The chemical problem at this site was to cover nonpolar side chains set among aspartates and glutamates, without leaving those acids or the backbone of a nearby loop short of polar partners. The target was a Halobacterial output domain-containing protein from Natrialba, possibly just one domain of it, and the binder was a 90-residue minibinder. All structures and binding effects described here were inferred by computation rather than observed.

Target sequence: MDSELGQQKNARTASSTTVHREFELSRSASLAAIETVATAADCDPTELVPLYEVIDPDALDALFGSQSDLADPETRISFGYEGFSVIMARHGQKLTVKASQQAE

Starting binder: SSRRRREIEELVERLRRLLREAGEDEERIKEALREVLRRLFDVFEGDEEGRREAARELWEVVVEEYPDSRPPVYEFQYLYHEEAEERRQQ

This is the structural model for those sequences.
């Protein structure tokens, strides 16, 4: 009975981890990015370098702001953070965040 | 273990109280975070596992108190790394 591989997230630890999450627009985009990458890296958010070292958090939050008066319902951006390719997209009233480990 | 648990609970309750007193005052929020983070590193000196466990629970307090407020989340991350770096240089 070799079920350990079937039970655990071994495939996520080293080579190819992808996490995909949806958030309400009321959640800050920067918080969403940090939490998604922390989940993908299987670590606490305080173990990640501060987000501002890779992207301006105020600009990111403004781009995806909960102020739905901003006109672009299809906003999309990508950036690297902690070895993950992070893709953030607004689809209507939802923010989606995808963090994919950059396997070599 | 029960000592670690008690220390974590004291830090959590202290942060929650200070943040509720600070409300949306960004400077008071920063002061509260600095105070609790400094204490975190003092209390758990030599105990990285305890420190990380405490930091995780403190993060949850910030998110709970400011679910839509971006500055407190960034400030926690920034101030945590700032304090860790200061301690590394001692």
């Amino acid at each position: 009975m070799d079920s350990e591989l079937g039970q655990q997230k071994n495939a996520r630890t080293a080579s190819s981890t992808t996490v995909h999450r949806e958030f309400e627009l009321s959640r800050s985009a920067s918080l969403a990015a940090i939490e998604t990458v922390a989940t993908a890296a299987d670590c606490d958010p305080t173990e990640l370098v501060p987000l501002y070292e890779v992207i301006d958090p105020d600009a990111l939050d403004a781009l995806f702001g909960s102020q739905s008066d901003l006109a672009d319902p299809e906003t999309r951006i990508s950036f690297g953070y902690e070895g993950f390719s992070v893709i953030m997209a607004r689809h209507g009233q939802k923010l989606t965040v995808k963090a994919s480990q950059q396997a070599e | 273990s029960s000592r670690r648990r008690r220390e974590i609970e004291e830090l959590v309750e202290r942060l929650r109280r200070l943040l509720r007193e600070a409300g949306e005052d960004e400077e008071r929020i920063k002061e509260a975070l600095r105070e609790v983070l400094r204490r975190l590193f003092d209390v758990f000196e030599g105990d990285e596992e305890g420190r990380r466990e405490a930091a995780r629970e403190l993060w949850e307090v910030v998110v709970e108190e400011y679910p839509d407020s971006r500055p407190p989340v960034y400030e926690f991350q920034y101030l945590y790394h700032e304090e860790a770096e200061e301690r590394r240089q001692q």

The binder faced the target with its third and fourth helices and the loop between them. Each round made one or two replacements in the template, meaning the best design up to that point, and was compared with it.

Round 1 combined A55G and R70P. Binder A55, in the third helix, had only grazed target T46, while R70, in the loop, had lain against target D61 in a salt bridge. The pair appeared to impair predicted binding and was dropped. G55 still grazed T46, but P70 made no lasting contact. Binder W59 gained contact with target T46, and binder H81 lost its hydrogen bond to that residue's backbone. The missing salt bridge was a plausible cause, though the two replacements were not separated.

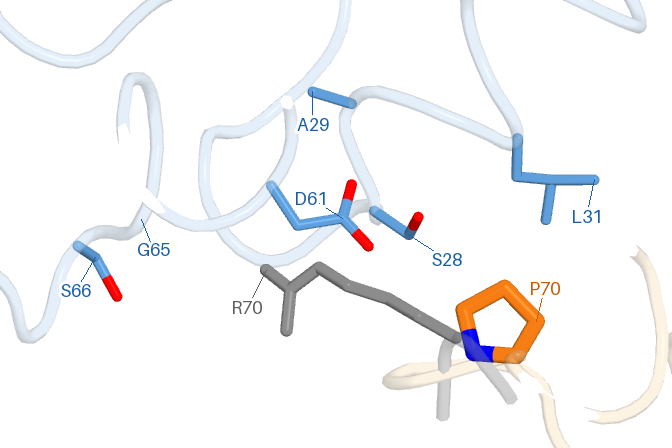
R70P near target L31 and D61, with the old side chain in gray, the new one in orange and target residues in blue. These views use one predicted model apiece and draw its polar contacts as dashes; some don't hold up in repeat predictions, and the text doesn't count them.

Round 2 made R70M alone, at the arginine paired with target D61. Here the replacement lowered predicted binding sharply and was discarded. The binder could no longer be placed reliably on the target. Methionine is long and flexible but uncharged, which suggested that this position needed arginine's charge as well as its reach.

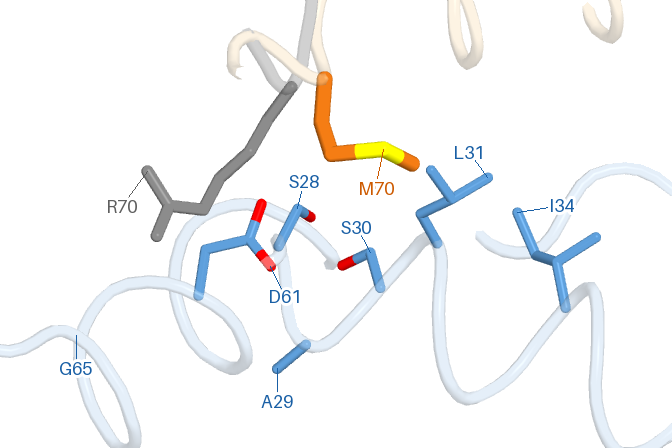
R70M with target S30, L31, I34 and D61.

Round 3 tried H81M in the fourth helix, where the histidine had hydrogen-bonded to the backbone of target T46 and L48 and rested against P50. The short version of the prediction was likely much worse binding, so H81 stayed. No dependable complex emerged. Methionine could have offered nonpolar contact to the proline, but probably nothing to replace the ring's hydrogen bonds.

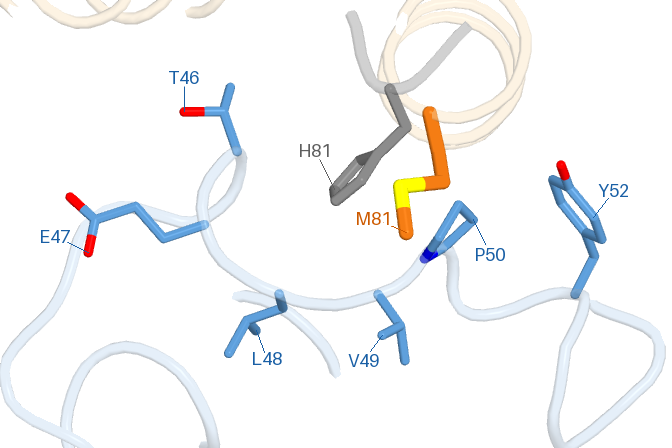
H81M beside target T46, L48 and P50.

Round 4 tested Q77L in the same helix. The glutamine had hydrogen-bonded to the backbone of target P45 and L51 and to target Y81, while touching P50. Predicted binding strength for Q77L seemed far lower than for the template, which was retained. The binding arrangement became uncertain. An amide can both donate and accept hydrogen bonds, and leucine, though similar in size, presumably left those target groups unsatisfied.

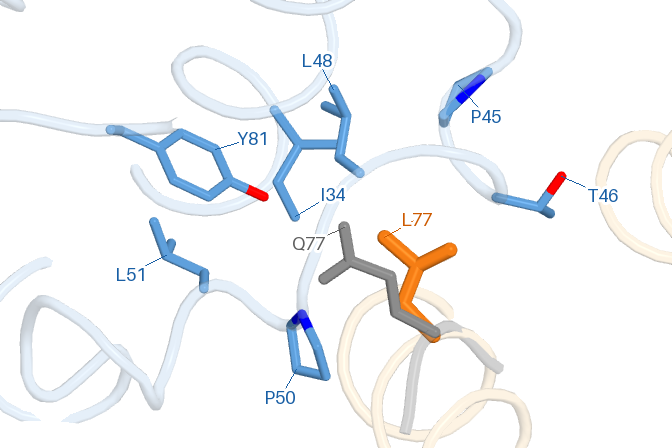
Q77L among target P45, P50, L51 and Y81.

Round 5 paired A55G with Y78E. Binder A55 had lightly touched target T46, and Y78, in the fourth helix, had leaned on target Y52. When both were introduced, the computed verdict for binding was a large improvement, and this design became the template. E78 hydrogen-bonded to Y52, and G55 skimmed target D44 and T46. Binder W59 gained a hydrogen bond to target E35 and contact with T46, and binder Y74 reached target I34. Binder R56 lost its salt bridge to target D44, and H81 lost its bond to the T46 backbone and its contact with P50. A polar partner for the target tyrosine and extra room at position 55 might both have helped, but neither could be credited alone.

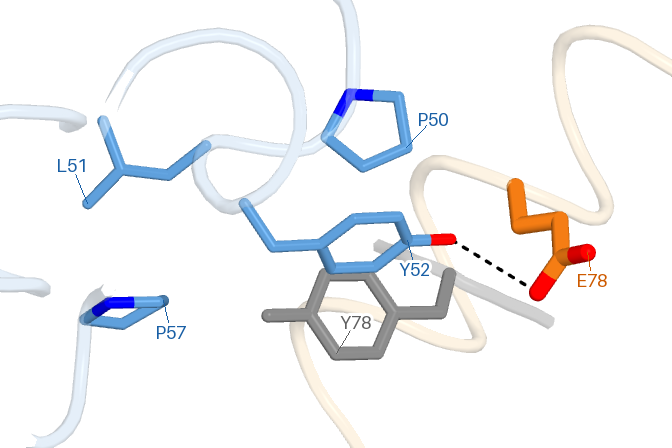
Y78E with target P50, L51, Y52 and P57.

Round 6 made R51H and R56K in the third helix. Binder R51 had brushed target D44 and E47, while R56 now formed a salt bridge with target D42 and lay against D44. The double mutant's predicted binding was greatly diminished, and it was set aside. H51 brushed only D44, K56 kept the D44 contact without the bridge, and binder Y74 lost target I34. Histidine is mostly neutral and lysine has a shorter reach than arginine, so either could have served this acidic patch less well.

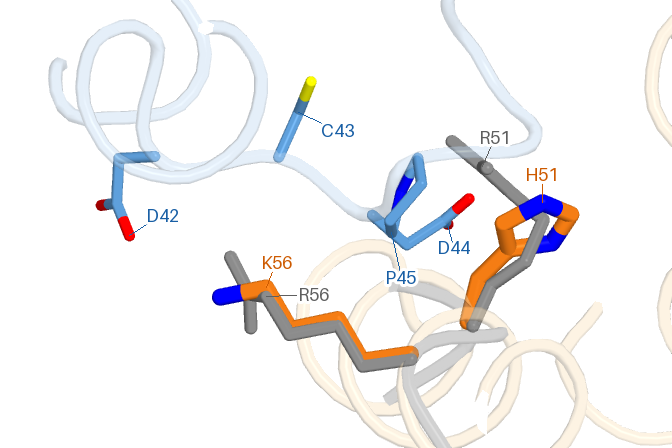
R56K and R51H near target D42, C43, D44 and P45, with the old binder laid onto the new pose.

Round 7 introduced G55D, where the glycine had only skimmed target D44 and T46. It appeared to impair modelled binding severely, so glycine remained. D55 touched and hydrogen-bonded to T46, and binder R56 recovered its salt bridge with D44. However, the new carboxylate sat close to that of D44, and their repulsion probably outweighed the added contacts.

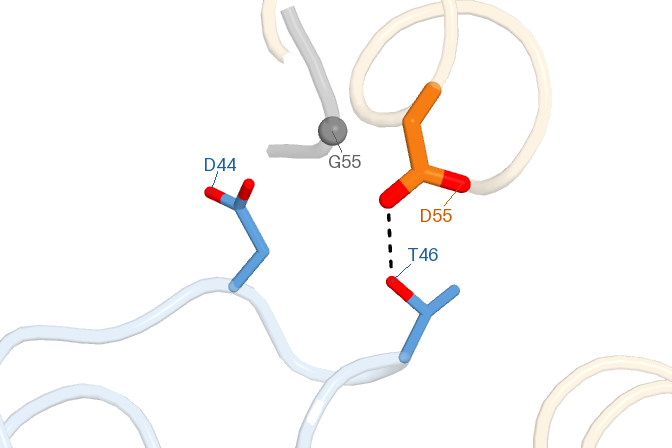
G55D next to target D44 and T46.

Round 8 combined G55A with E78Q, altering the binder glycine near target D44 and T46 and the glutamate bonded to target Y52. Here the pair lowered computed binding greatly and was not kept. A55 grazed T46, and Q78 rested on Y52 without the hydrogen bond. Binder H81 regained its T46 backbone bond and P50 contact, but W59 lost target T46 and Y74 lost target I34 and Y52. The interface had drifted back toward its starting form, perhaps because of the restored methyl group, the weaker hydrogen-bond acceptor, or both.

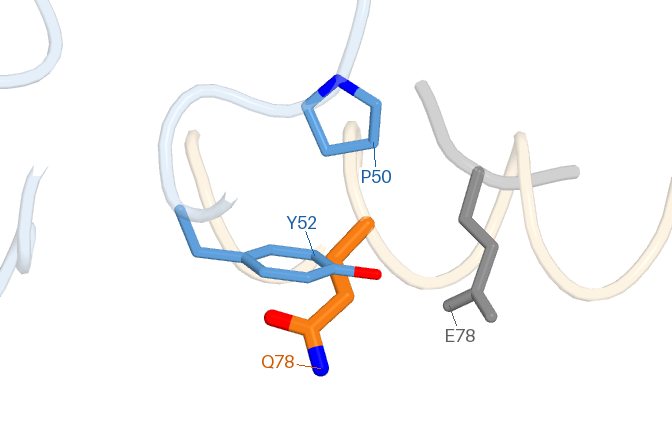
E78Q beside target P50 and Y52.

Round 9 made R56K and Y74L. Binder R56 had bridged to target D42 and touched D44, while Y74, in the fourth helix, had hydrogen-bonded to target S30 and contacted I34, Y52 and P57. In short, the prediction was likely much worse binding, and the template stood. K56 kept only D44 and L74 only P57. Binder E78 and H81 gained contact with target Y52 and P50 respectively, but W59 lost its bond to target E35, Q77 lost T46 and Y80 lost E47. The D42 bridge had vanished in both lysine variants, making R56K a suspect, although it was never tested alone.

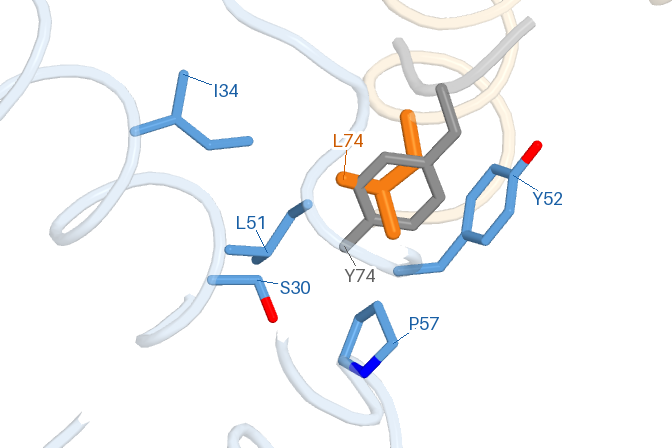
Y74L with target S30, I34, Y52 and P57.

Round 10 tried W59I with V63Q in the third helix. The tryptophan had covered target I34, P45 and T46 and hydrogen-bonded to E35, and the valine had sat against target L31. Binding strength for this variant was predicted to be far below the template's, and it was dropped. The model gave no trustworthy placement. Shrinking one side chain and making the other polar probably weakened the cover over the target's nonpolar patch, in unknown shares.

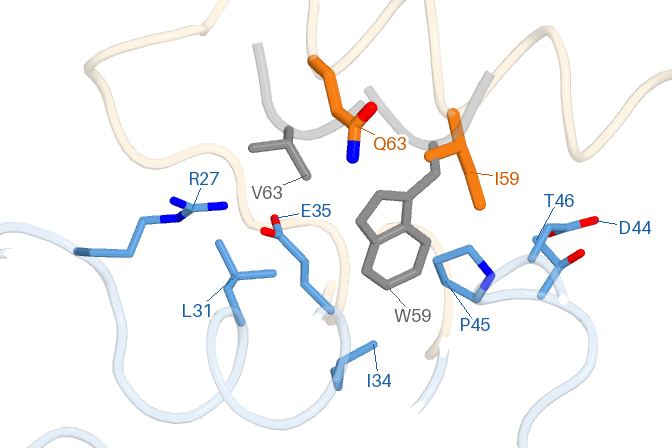
W59I and V63Q facing target L31, I34, E35, P45 and T46.

Round 11 paired R52N with Y74W. Binder R52, in the third helix, had formed a salt bridge with target E47, and Y74 had engaged target S30, I34, Y52 and P57. With both introduced, the predicted verdict was heavy impairment, so neither was carried forward. N52 merely brushed target D44 and E47. W74 lay against S30 and P57 without the hydrogen bond or the other contacts, while binder E78 settled against target Y52. The lost charge pair or a poor fit for the larger ring could each have been responsible.

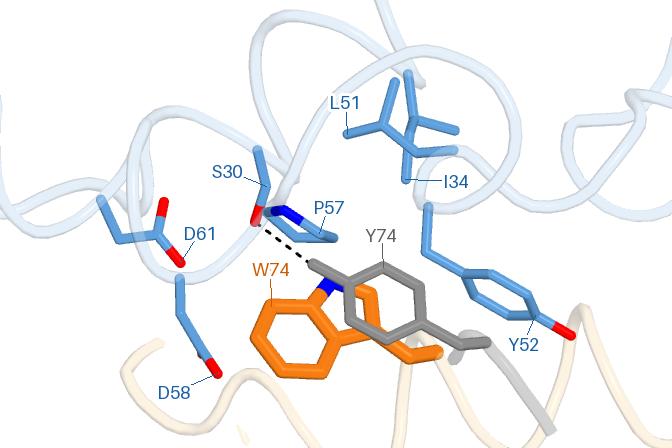
Y74W near target S30, I34, Y52 and P57.

Round 12 made W59V alone, at the tryptophan spanning target I34, E35, P45 and T46. The mutant's computed binding was strongly diminished, and tryptophan was retained. No well-defined complex was obtained. Valine is nonpolar too, so the likely shortfall was the indole's breadth, and possibly its hydrogen-bond donor.

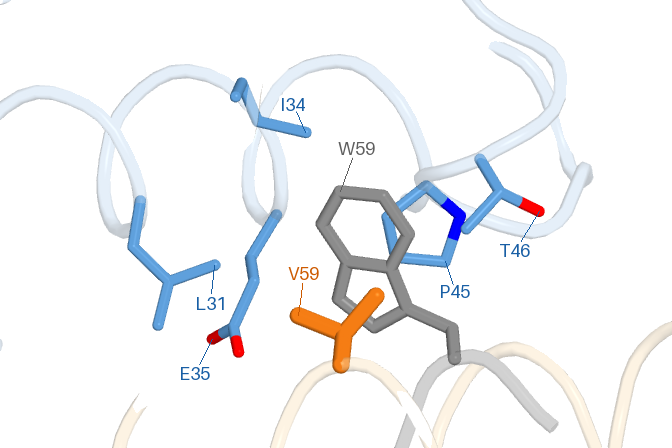
W59V with target L31, I34, E35, P45 and T46.

Round 13 tested G55H, at the glycine just within reach of target D44 and T46. It appeared to impair predicted binding greatly and was discarded. The binder's position became unreliable. Histidine brought no negative charge, so, taken with aspartate, the result hinted that bulk was also a problem here.

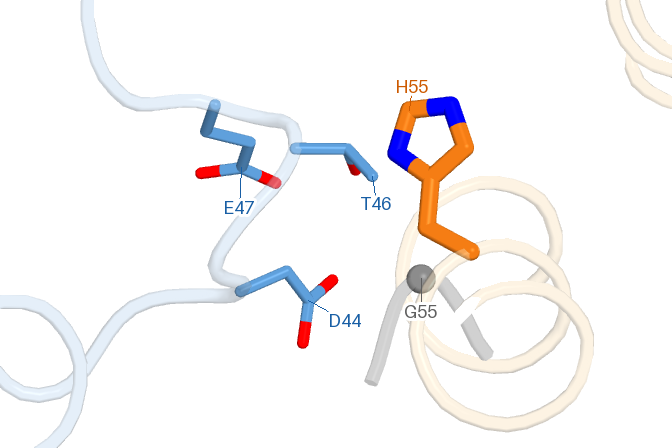
G55H beside target D44, T46 and E47.

Round 14 tried Y80M in the fourth helix, where the tyrosine had rested on target T46 and E47. Here the replacement lowered modelled binding, and Y80 stayed. M80 reached only T46. Binder H81 lost both its backbone bond and its contact with target L48, and Y74 lost target I34. The flat ring might have steadied this part of the helix against the target better than a flexible chain could.

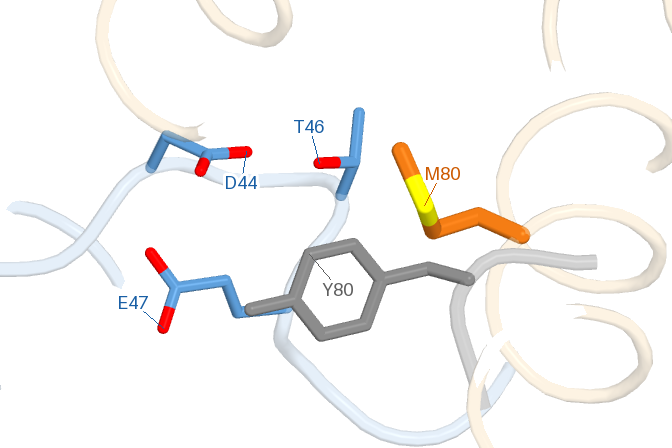
Y80M with target D44, T46 and E47.

Round 15 made Y74T, at the tyrosine bonded to target S30 and touching I34, Y52 and P57. The short version was likely better binding by prediction, and this became the template. T74 lay against target L51 and P57. Binder R56 regained its salt bridge to target D44, R70 its contact with D61, and Q77 reached I34. Binder W59 and Q77 lost target T46, and Y80 lost E47. A compact side chain might have let the neighbouring residues seat better. Leucine had also been smaller than tyrosine, but it was longer than threonine and had come with R56K.

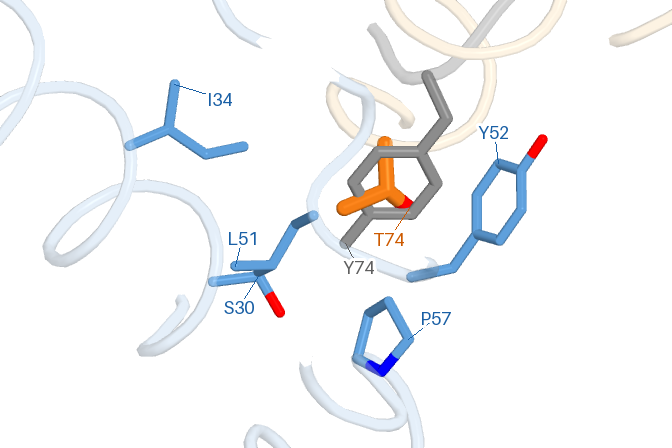
Y74T among target S30, I34, L51, Y52 and P57.

Round 16 introduced R70P alone, at an arginine that now bridged to both target D58 and D61 and lay against the latter. Predicted binding strength seemed far lower than for the template, so R70 was kept. P70 touched only target P57, while binder W59 regained target T46. As with methionine, loss of the positive charge was the likely cause, and proline might also have constrained the loop.

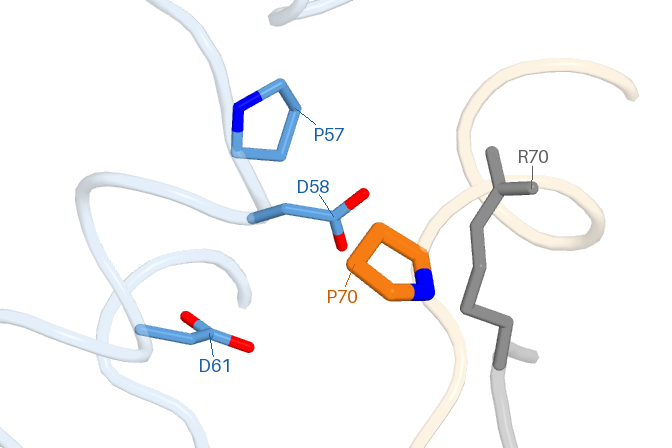
R70P near target P57, D58 and D61, with the old binder laid onto the new pose.

Round 17 tested W59S, where the tryptophan now covered target L31, I34 and P45. With serine introduced, the computed verdict was severe impairment, and the template was unchanged. The complex could not be modelled with any certainty. Every smaller residue tried here had fared this way, which pointed to a need for a broad nonpolar surface.

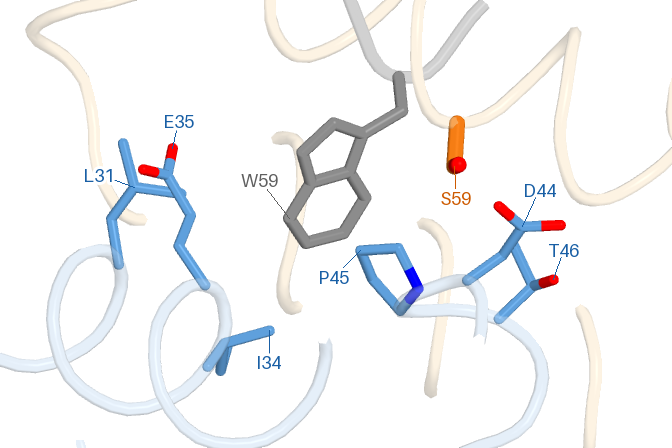
W59S facing target L31, I34, E35 and P45.

Round 18 made E86R, late in the fourth helix, at a glutamate with no persistent target contact. The mutant's predicted binding was roughly preserved, and it did not displace the template. R86 made no lasting contact either, so the charge reversal was probably too far from the target to matter.

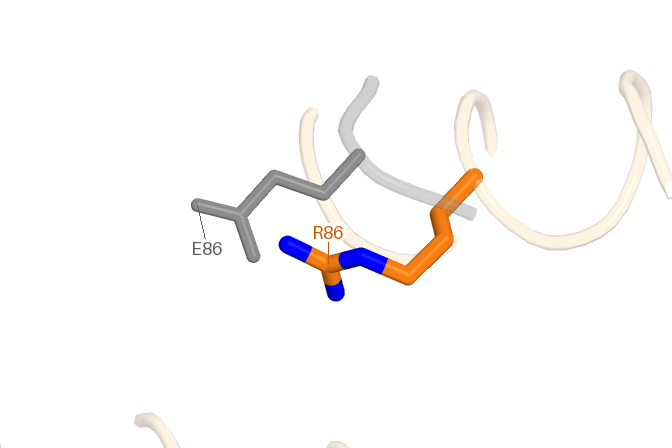
E86R, with no target residue near enough to be drawn.

The best design overall came from round 15 and carried A55G, Y74T and Y78E. It had a confidently modelled interface and was predicted to bind far better than the starting binder.

Final binder: SSRRRREIEELVERLRRLLREAGEDEERIKEALREVLRRLFDVFEGDEEGRREAGRELWEVVVEEYPDSRPPVTEFQELYHEEAEERRQQ

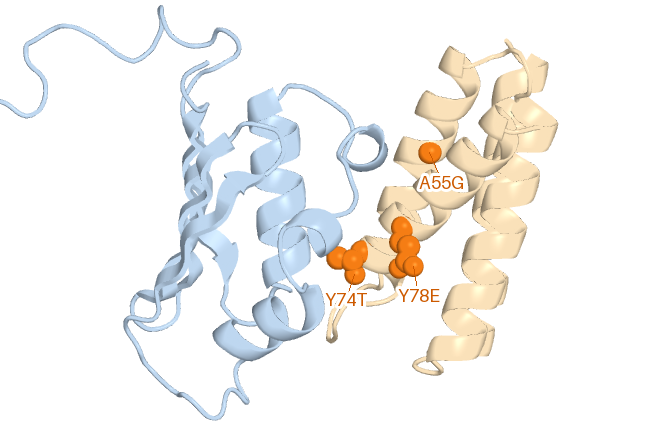
The whole final complex, with the target in pale blue, the binder in pale orange and the side chains that differ from the start as orange spheres.

The predictions favored an interface carried by binder W59, R70, Q77 and H81. Position 59 called for a large aromatic over target L31, I34 and P45, and position 70 for an arginine facing target D58 and D61. Positions 77 and 81 called for side chains able to hydrogen-bond to the target backbone, at P45 and L51 and at T46 and L48 respectively. Binder V63 and V73 added nonpolar contact with target L31.

Around these, the predictions preferred a compact threonine at binder position 74, against target L51 and P57, and tyrosine at 80, over target T46. Glycine at 55 and glutamate at 78 were favored as a pair, although in the final model E78 simply rested against target Y52. Binder R52 and R56 suited target E47 and D44, on evidence from double replacements only. The changes to avoid, by these predictions, were acid or bulk at binder position 55, a smaller residue at 59, loss of charge at 70, and nonpolar substitutes at 77 or 81.